# Tuning a nanobody against YtxJ

The starting design is a nanobody of 120 residues, modelled against the bacillithiol system protein YtxJ from an unclassified member of the Bacteroidota.

Target sequence: MKWIEINNTRELEQFLANADKTQPLIIFKHSTRCSVSRMSKQLFEGEWKNDKEVYLINVVENRETSNSVASKFGIQHESPQILVIKNGRCIYDASHSMIDANTVSGYM

Starting nanobody: QVKLQQSGGGLVQPGGSLRLSCAASESIANVFNMGWYRQAPGNQRELVATIFSDGNTIYADSVKGRFTISRDNAKNTVYLQMNNLEPGDTAVYYCNLAKRDPDGDYDDYWGQGTQVTVSS

Here is the predicted structure of the unmutated complex.
Amino acid sequence: MKWIEINNTRELEQFLANADKTQPLIIFKHSTRCSVSRMSKQLFEGEWKNDKEVYLINVVENRETSNSVASKFGIQHESPQILVIKNGRCIYDASHSMIDANTVSGYM
Amino acid sequence: QVKLQQSGGGLVQPGGSLRLSCAASESIANVFNMGWYRQAPGNQRELVATIFSDGNTIYADSVKGRFTISRDNAKNTVYLQMNNLEPGDTAVYYCNLAKRDPDGDYDDYWGQGTQVTVSS
């Protein structure tokens, strides 16, 4: 699978603006200081059988960008957290033990 | 600050069993998760098993069916029952606890480590 990092709020807005509105855009929030987040990311990588890229926000290094996602979509911040964005709206989110690659694949 | 005291471990023959224990210095009833990691010499620390507050568990593929994680909230203790041990299970085992911080993320707390040696 392919990760695309979002490193600042400008990149976030650019990716959102350029997204095909008929396709989901998937954002994974990851904390590099947390074992739960590392485990969740590794499990997701192992189970993700799509060639669709997934966007990655390092919440430790890019706190402002992570908070912008929460405020923009009205979804309380968690890490680890996955969000599925379609037509400018978050249509699915999950955090911690609820993150599951097969479930996310169902929104493709 | 949360302190984690580990016990158990030791030397065991292949096919044997061990039970590791990890006692927390405060209540684990509302802790998000507790788990076990291991590190062999020259390797990175790797996940073994974790148990979440809702009772869900996750195991590394290499230990599925052989290891069982459980917790006793009344004793503030998490356990790892290890069966059918193999030489590849030889490592220092670390207890881990994740506690929620004000930013909505989780901070790790670690036990002191317990050596497990499986020798033929």

Residues are numbered sequentially along each chain, not by an antibody scheme. The nanobody sits across a largely nonpolar helical patch and the loops beside it. In CDR1, F32 and N33 rest on target V36, with F32 also reaching target H96. In CDR2, F52 lies against target V36 and S97, while T50 and I58 join framework L47 around target M39. Framework Y37 meets target S35.

CDR3 supplies the polar contacts. Its R100, D105 and D108 form salt bridges with target E78, R63 and R38, respectively. D105 also hydrogen-bonds to target H77 and S79, D108 does so to target S35, and binder Y106 leans on target C34 and H96.

Each mutant is built on the template, meaning the best design so far, and compared with it. All structures and changes in binding described here are computed rather than measured.

## F52W

Applied to the starting design, F52W is predicted to favor binding. Tryptophan keeps this CDR2 position against target V36 and S97 and extends its reach to target M39 and H96, probably because the larger ring system covers more of the patch. Binder Y106 also gains a hydrogen bond to target H96. This mutant becomes the template.

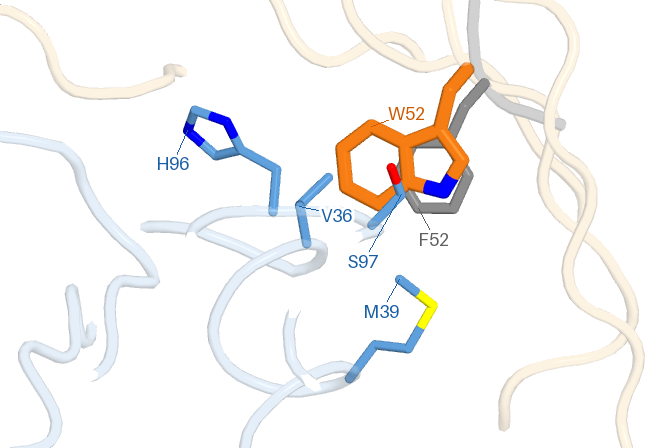
F52W, with the old side chain in gray, the new one in orange and target V36, M39, H96 and S97 in blue. Each close-up shows one of several predicted models, with close polar atoms joined by dashes; only those that persist from model to model count as bonds in the text.

## T50P

The predicted effect of T50P on binding is unfavorable. Threonine at this CDR2 position rests against target M39, whereas the proline mutant cannot be placed reliably on the target. Proline restricts the backbone and lacks an amide hydrogen, so it may distort the strand leading to binder W52. T50 stays.

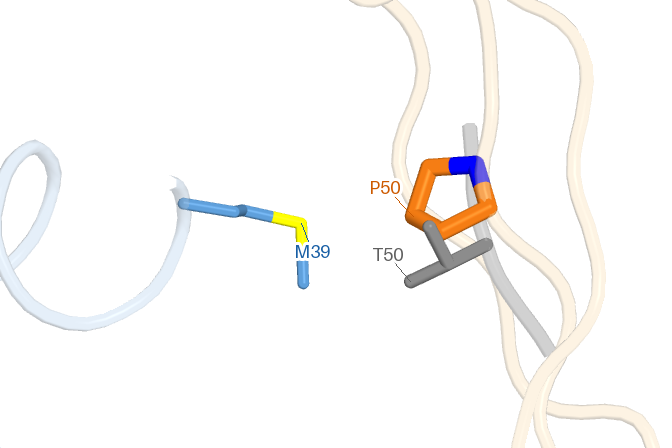
T50P beside target M39.

## N56F

Taken alone, the N56F mutant is expected to bind less tightly than the template. The CDR2 asparagine only grazes target S97, yet with phenylalanine no dependable binding arrangement emerges. So light a contact does not explain the loss, though a bulky nonpolar ring may be awkward at this edge. N56 is retained.

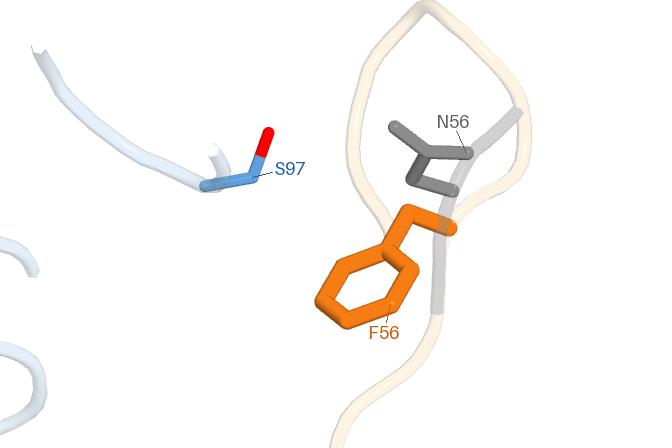
N56F beside target S97.

## D108A

Introduced into the template, D108A is predicted to disfavor binding strongly. This CDR3 aspartate nestles against target C34 and S35, hydrogen-bonding to both the backbone and the side chain of S35. Alanine's methyl group cannot make those bonds, which plausibly explains why the mutant has no convincing placement. The template is unchanged.

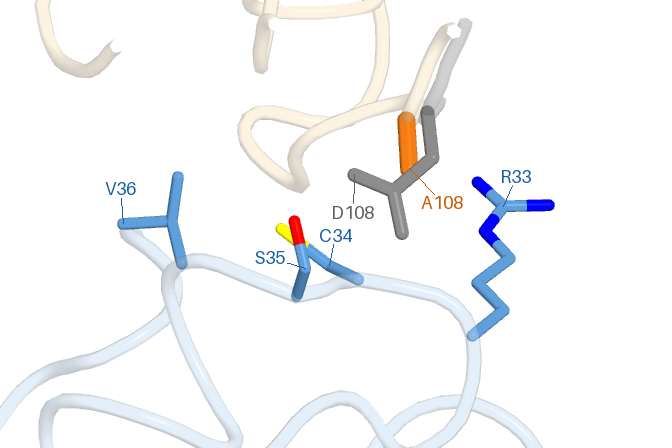
D108A with target R33, C34, S35 and V36.

## Y106F

For Y106F, the computed effect on binding is favorable. The CDR3 tyrosine contacts target C34 and H96 and hydrogen-bonds to the histidine. Phenylalanine gives up that bond but keeps both neighbors and adds target V36. In this template, the extra nonpolar contact may outweigh the hydroxyl. F106 is carried forward alongside W52.

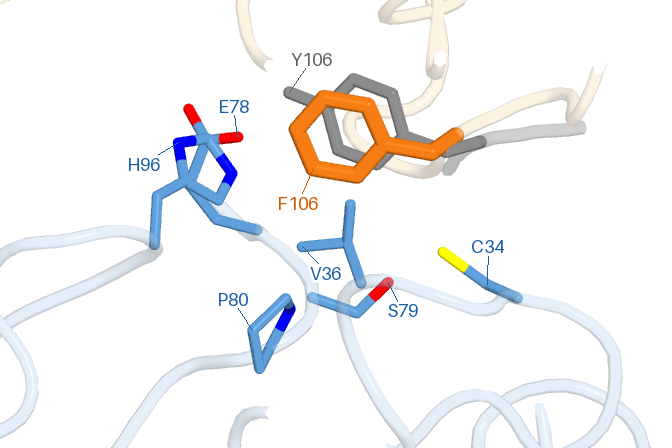
Y106F among target C34, V36, E78, S79, P80 and H96.

## N56H

On its own, the N56H mutant may well bind as tightly as the template, according to the prediction. Asparagine brushes target S97, and histidine makes no lasting contact with the target, so there seems little to lose or gain. The position accepts this polar ring more readily than phenylalanine, but the template keeps N56.

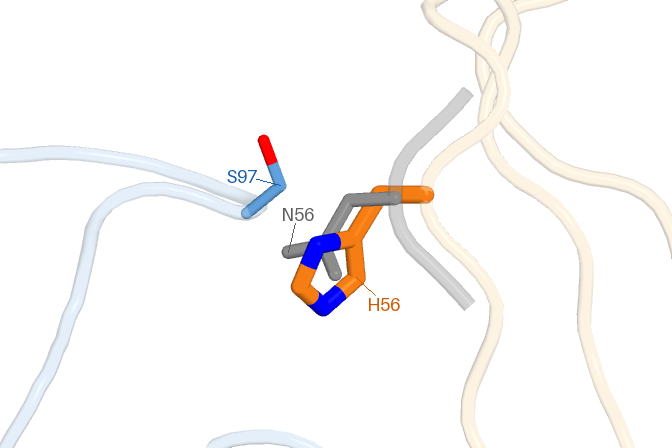
N56H beside target S97.

## W52F and D105K

Applied together, W52F and D105K are predicted to disfavor binding strongly. In the template, W52 spans target V36, M39, H96 and S97, while D105 pairs with target R63 and hydrogen-bonds to target H77. The mutant yields no trustworthy complex and is dropped. A smaller ring and a positive charge facing arginine could both hurt, but this pair cannot separate their effects.

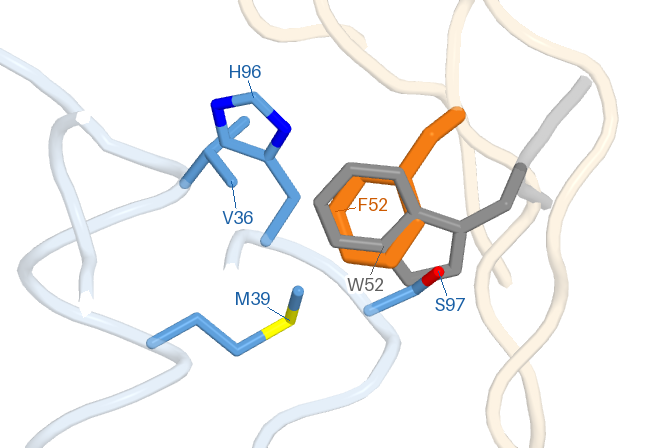
W52F with target V36, M39, H96 and S97.

## D103S and D108I

The modelled effect of D103S with D108I is highly unfavorable for binding. Within CDR3, D103 only skims target H77, whereas D108 holds target S35 through hydrogen bonds that an isoleucine side chain cannot make. The mutant has no reliable position on the target. Given the D108A result, D108I is the likelier cause, though D103S may contribute. Both aspartates stay.

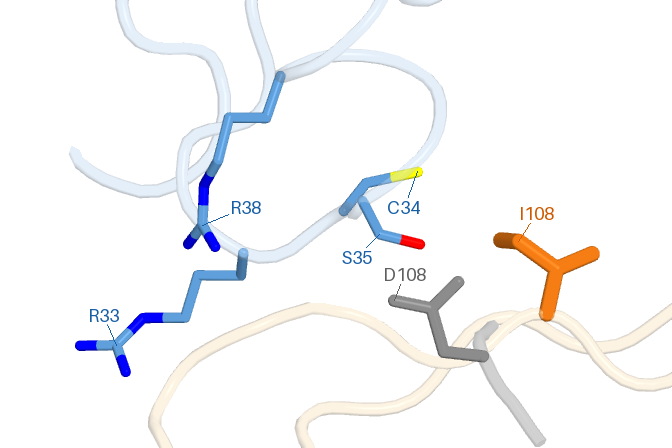
D108I with target R33, C34, S35 and R38.

## D108Q

Taken alone, the D108Q mutant is expected to bind far less tightly than the template. Glutamine could in principle replace the aspartate's hydrogen bonds to target S35, but it is longer and uncharged, and no credible complex results. Polarity alone therefore seems insufficient: the site may need aspartate's short reach, its charge or both. D108 remains.

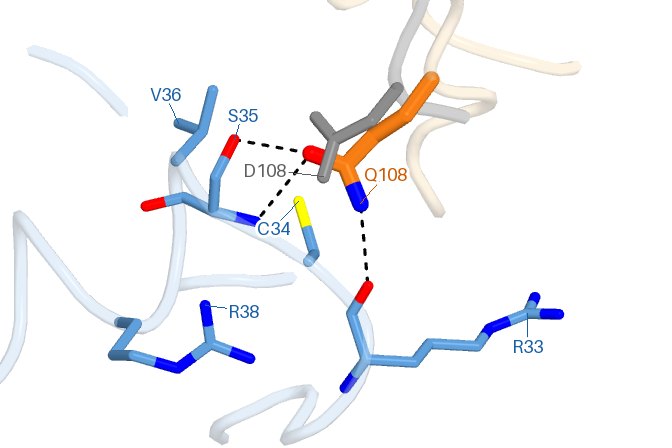
D108Q with target R33, C34, S35, V36 and R38.

## F32R

Applied to the template, F32R is predicted to be neutral for binding. This CDR1 position trades ring packing against target H96 for a hydrogen bond to the same residue, and framework Y37 regains contact with target S35. The exchanges appear to balance, suggesting that position 32 accepts quite different chemistries. The substitution is not adopted.

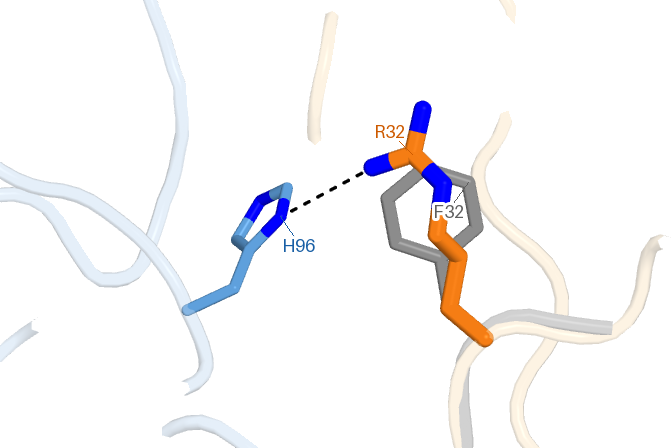
F32R beside target H96.

## W52F

The computed effect of W52F by itself is unfavorable for binding. Phenylalanine still touches target M39 and S97 but loses target V36 and H96, supporting the idea that tryptophan's breadth matters. The setback is smaller than when D105K accompanies it, which implies that the charge reversal does harm of its own. W52 is kept.

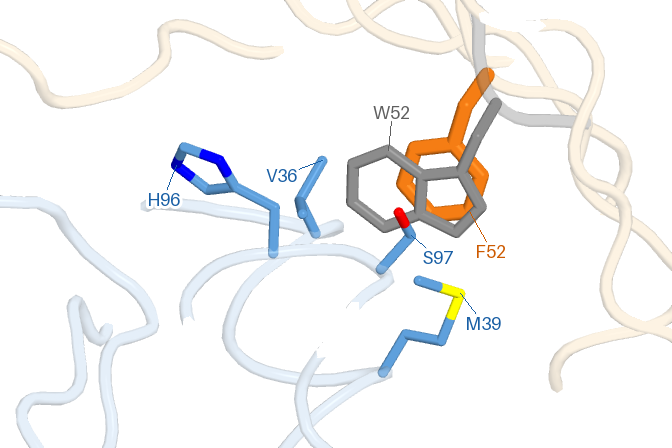
W52F against target V36, M39, H96 and S97.

## N33W

By prediction, the N33W mutant may well bind less tightly than the template. Tryptophan preserves this CDR1 position's contact with target V36 and adds target M39, while binder Y37 gains packing and a backbone hydrogen bond at target S35. However, binder I58 loses its contact with target M39. The new ring may crowd a surface that CDR2 already covers, although the contacts alone do not settle this. N33 stays.

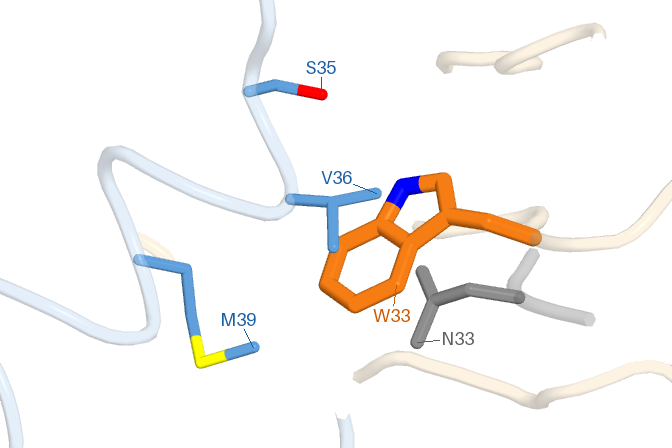
N33W with target S35, V36 and M39.

## D105W

Placed in the template, D105W is predicted to disfavor binding. Aspartate offers a salt bridge to target R63 and a hydrogen bond to target H77; tryptophan instead lies against target V59, V60 and R63. Binder F106 also slips away from target V36. The added packing apparently fails to repay these losses, and D105 is retained.

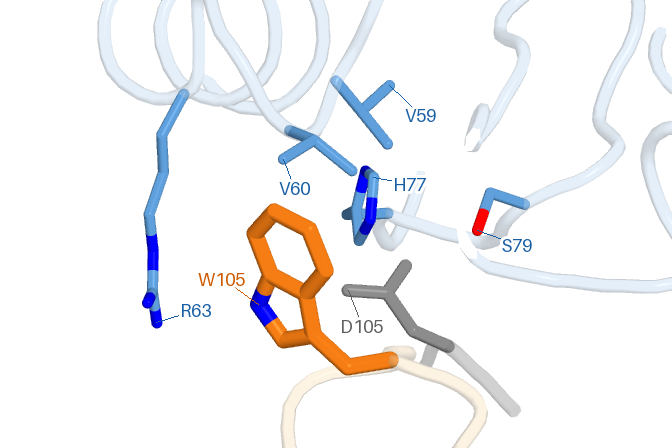
D105W among target V59, V60, R63, H77 and S79.

## F106I

For F106I, the modelled effect on binding is unfavorable. Phenylalanine reaches target C34, V36 and H96, but isoleucine keeps only C34. Renewed contact between binder Y37 and target S35 does not make up the difference. A flat aromatic ring seems to span this site better than a shorter, branched side chain, so the template stands.

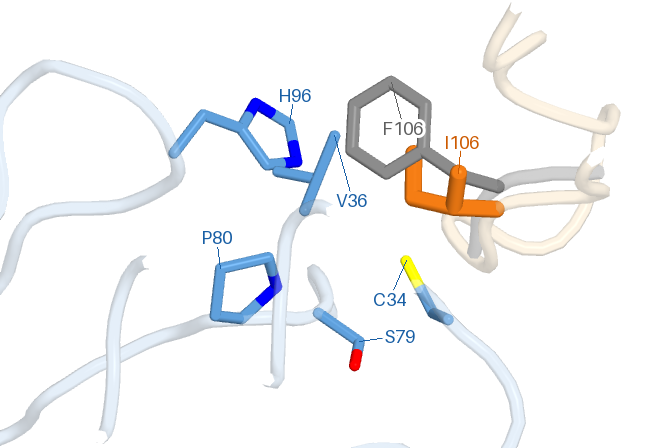
F106I with target C34, V36, S79, P80 and H96.

## F32L and K99G

Taken together, F32L and K99G give a mutant that is expected to bind more tightly than the template. Leucine touches target H96 more lightly than phenylalanine does, and CDR3 position 99 has no persistent target contact as either lysine or glycine. Binder Y37 picks up target S35.

These contacts do not readily explain the gain. Glycine might let CDR3 settle differently, but neither substitution can be credited separately. Both enter the template, joining W52 and F106.

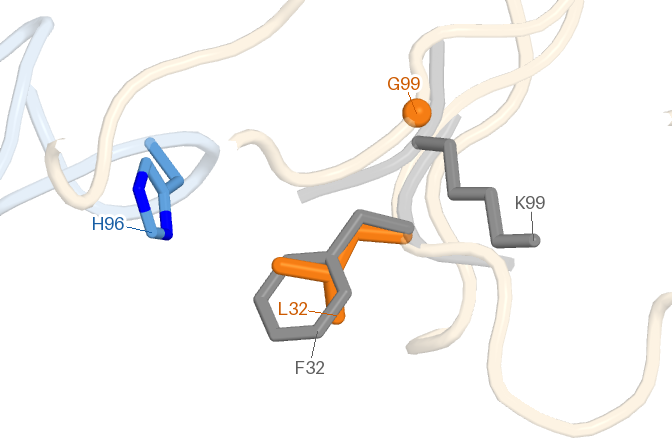
F32L and K99G, shown with target H96.

## W52L

Applied to this new template, W52L is predicted to disfavor binding strongly. Tryptophan stretches from V36 and M39 on the target's helix to H96 and S97 on its loop. Leucine is hydrophobic too, but is probably too small to bridge them, and the mutant finds no well-defined seat. W52 stays.

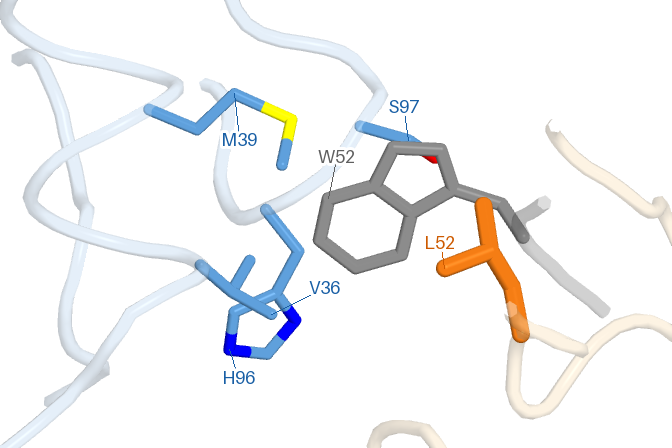
W52L with target V36, M39, H96 and S97.

## F106Y

The predicted effect of F106Y is favorable for binding. Phenylalanine now rests on target C34 and H96, without its earlier contact to target V36. Tyrosine makes only glancing contacts, spread over target S31, R33, C34, E78, S79 and H96, and these offer no clear explanation.

This reverses an earlier accepted substitution, but F32L and K99G have arrived in between and may have altered how the ring sits. A preference found in one template need not hold in another. Y106 is carried forward.

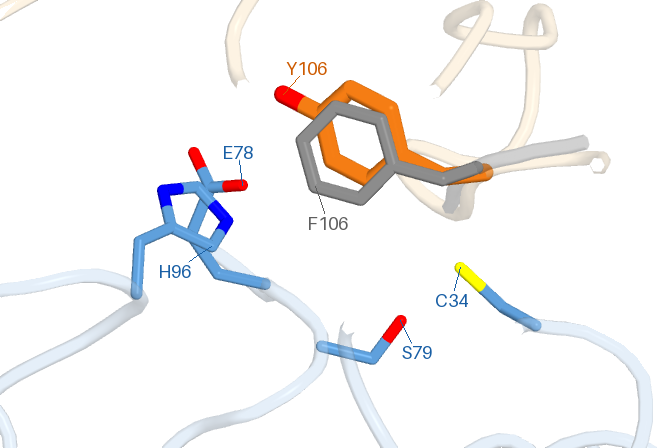
F106Y among target C34, E78, S79 and H96.

## W52I and G104V

With both W52I and G104V, the mutant is expected to bind far less tightly than the template. Binder W52 covers target V36, M39, H96 and S97, and G104 in CDR3 passes lightly by target H77 and E78. No dependable complex emerges after the change. Isoleucine may fall short as leucine does, and valine may strain a turn that suits glycine, but their shares are unknown. Neither is adopted.

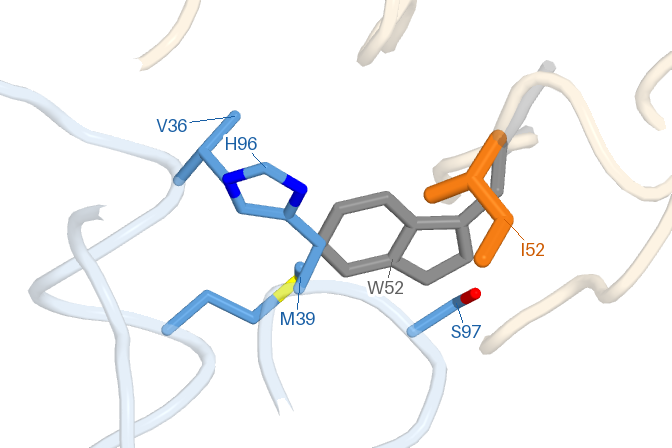
W52I, laid onto the earlier design's pose, with target V36, M39, H96 and S97.

## R100M

Introduced into the template, R100M is predicted to disfavor binding. The CDR3 arginine forms a salt bridge with target E78, whereas methionine makes no sustained target contact. Since methionine is also long and flexible, the missing charged group is the likely cause. R100 is kept.

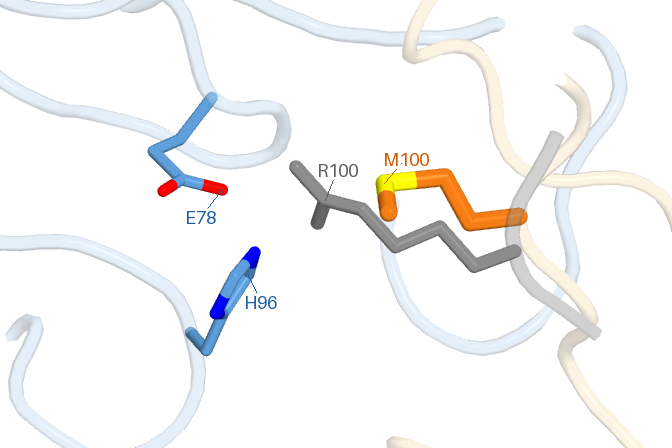
R100M with target E78 and H96.

## The resulting design

The best design overall carries F32L, F52W and K99G, with position 106 back at its original tyrosine. Its predicted binding is far better than that of the starting nanobody, although confidence in the modelled interface is moderate.

Final nanobody: QVKLQQSGGGLVQPGGSLRLSCAASESIANVLNMGWYRQAPGNQRELVATIWSDGNTIYADSVKGRFTISRDNAKNTVYLQMNNLEPGDTAVYYCNLAGRDPDGDYDDYWGQGTQVTVSS

In this complex, L32 rests against target H96, and Y106 is no longer among the firm contacts. Several unchanged binder residues take on new roles: D54 hydrogen-bonds to target S97, D103 lies against target R63, and D101 and D107 form salt bridges with target R33.

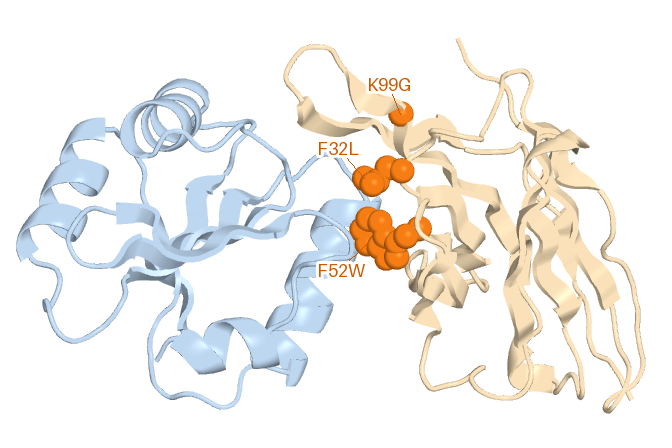
The whole final complex, with the target in pale blue, the binder in pale orange and the side chains that differ from the start as orange spheres.

## What this target wants from a binder

The predictions favor a broad aromatic side chain over target V36, M39, H96 and S97. Tryptophan at binder position 52 serves best among the residues tried, with phenylalanine poorer and leucine much poorer. Around it, binder N33, L47, T50 and I58 cover the helical patch, and Y37 meets target S35.

Along CDR3, they favor aspartate at 108 to hydrogen-bond with target S35, aspartate at 105 facing target R63 and H77, and arginine at 100 facing target E78. Position 106 appears to prefer an aromatic ring, with the choice of tyrosine or phenylalanine depending on the surrounding sequence. Leucine at 32 and glycine at 99 are favored as a pair.

The predictions argue most strongly against replacing binder D108 or giving position 52 an aliphatic side chain. They also discourage removing the charges at 100 and 105, and introducing proline at 50, tryptophan at 33 or phenylalanine at 56. Extra bulk is favored where it extends existing packing, as at 52, but not where it displaces a well-matched salt bridge, as at 105.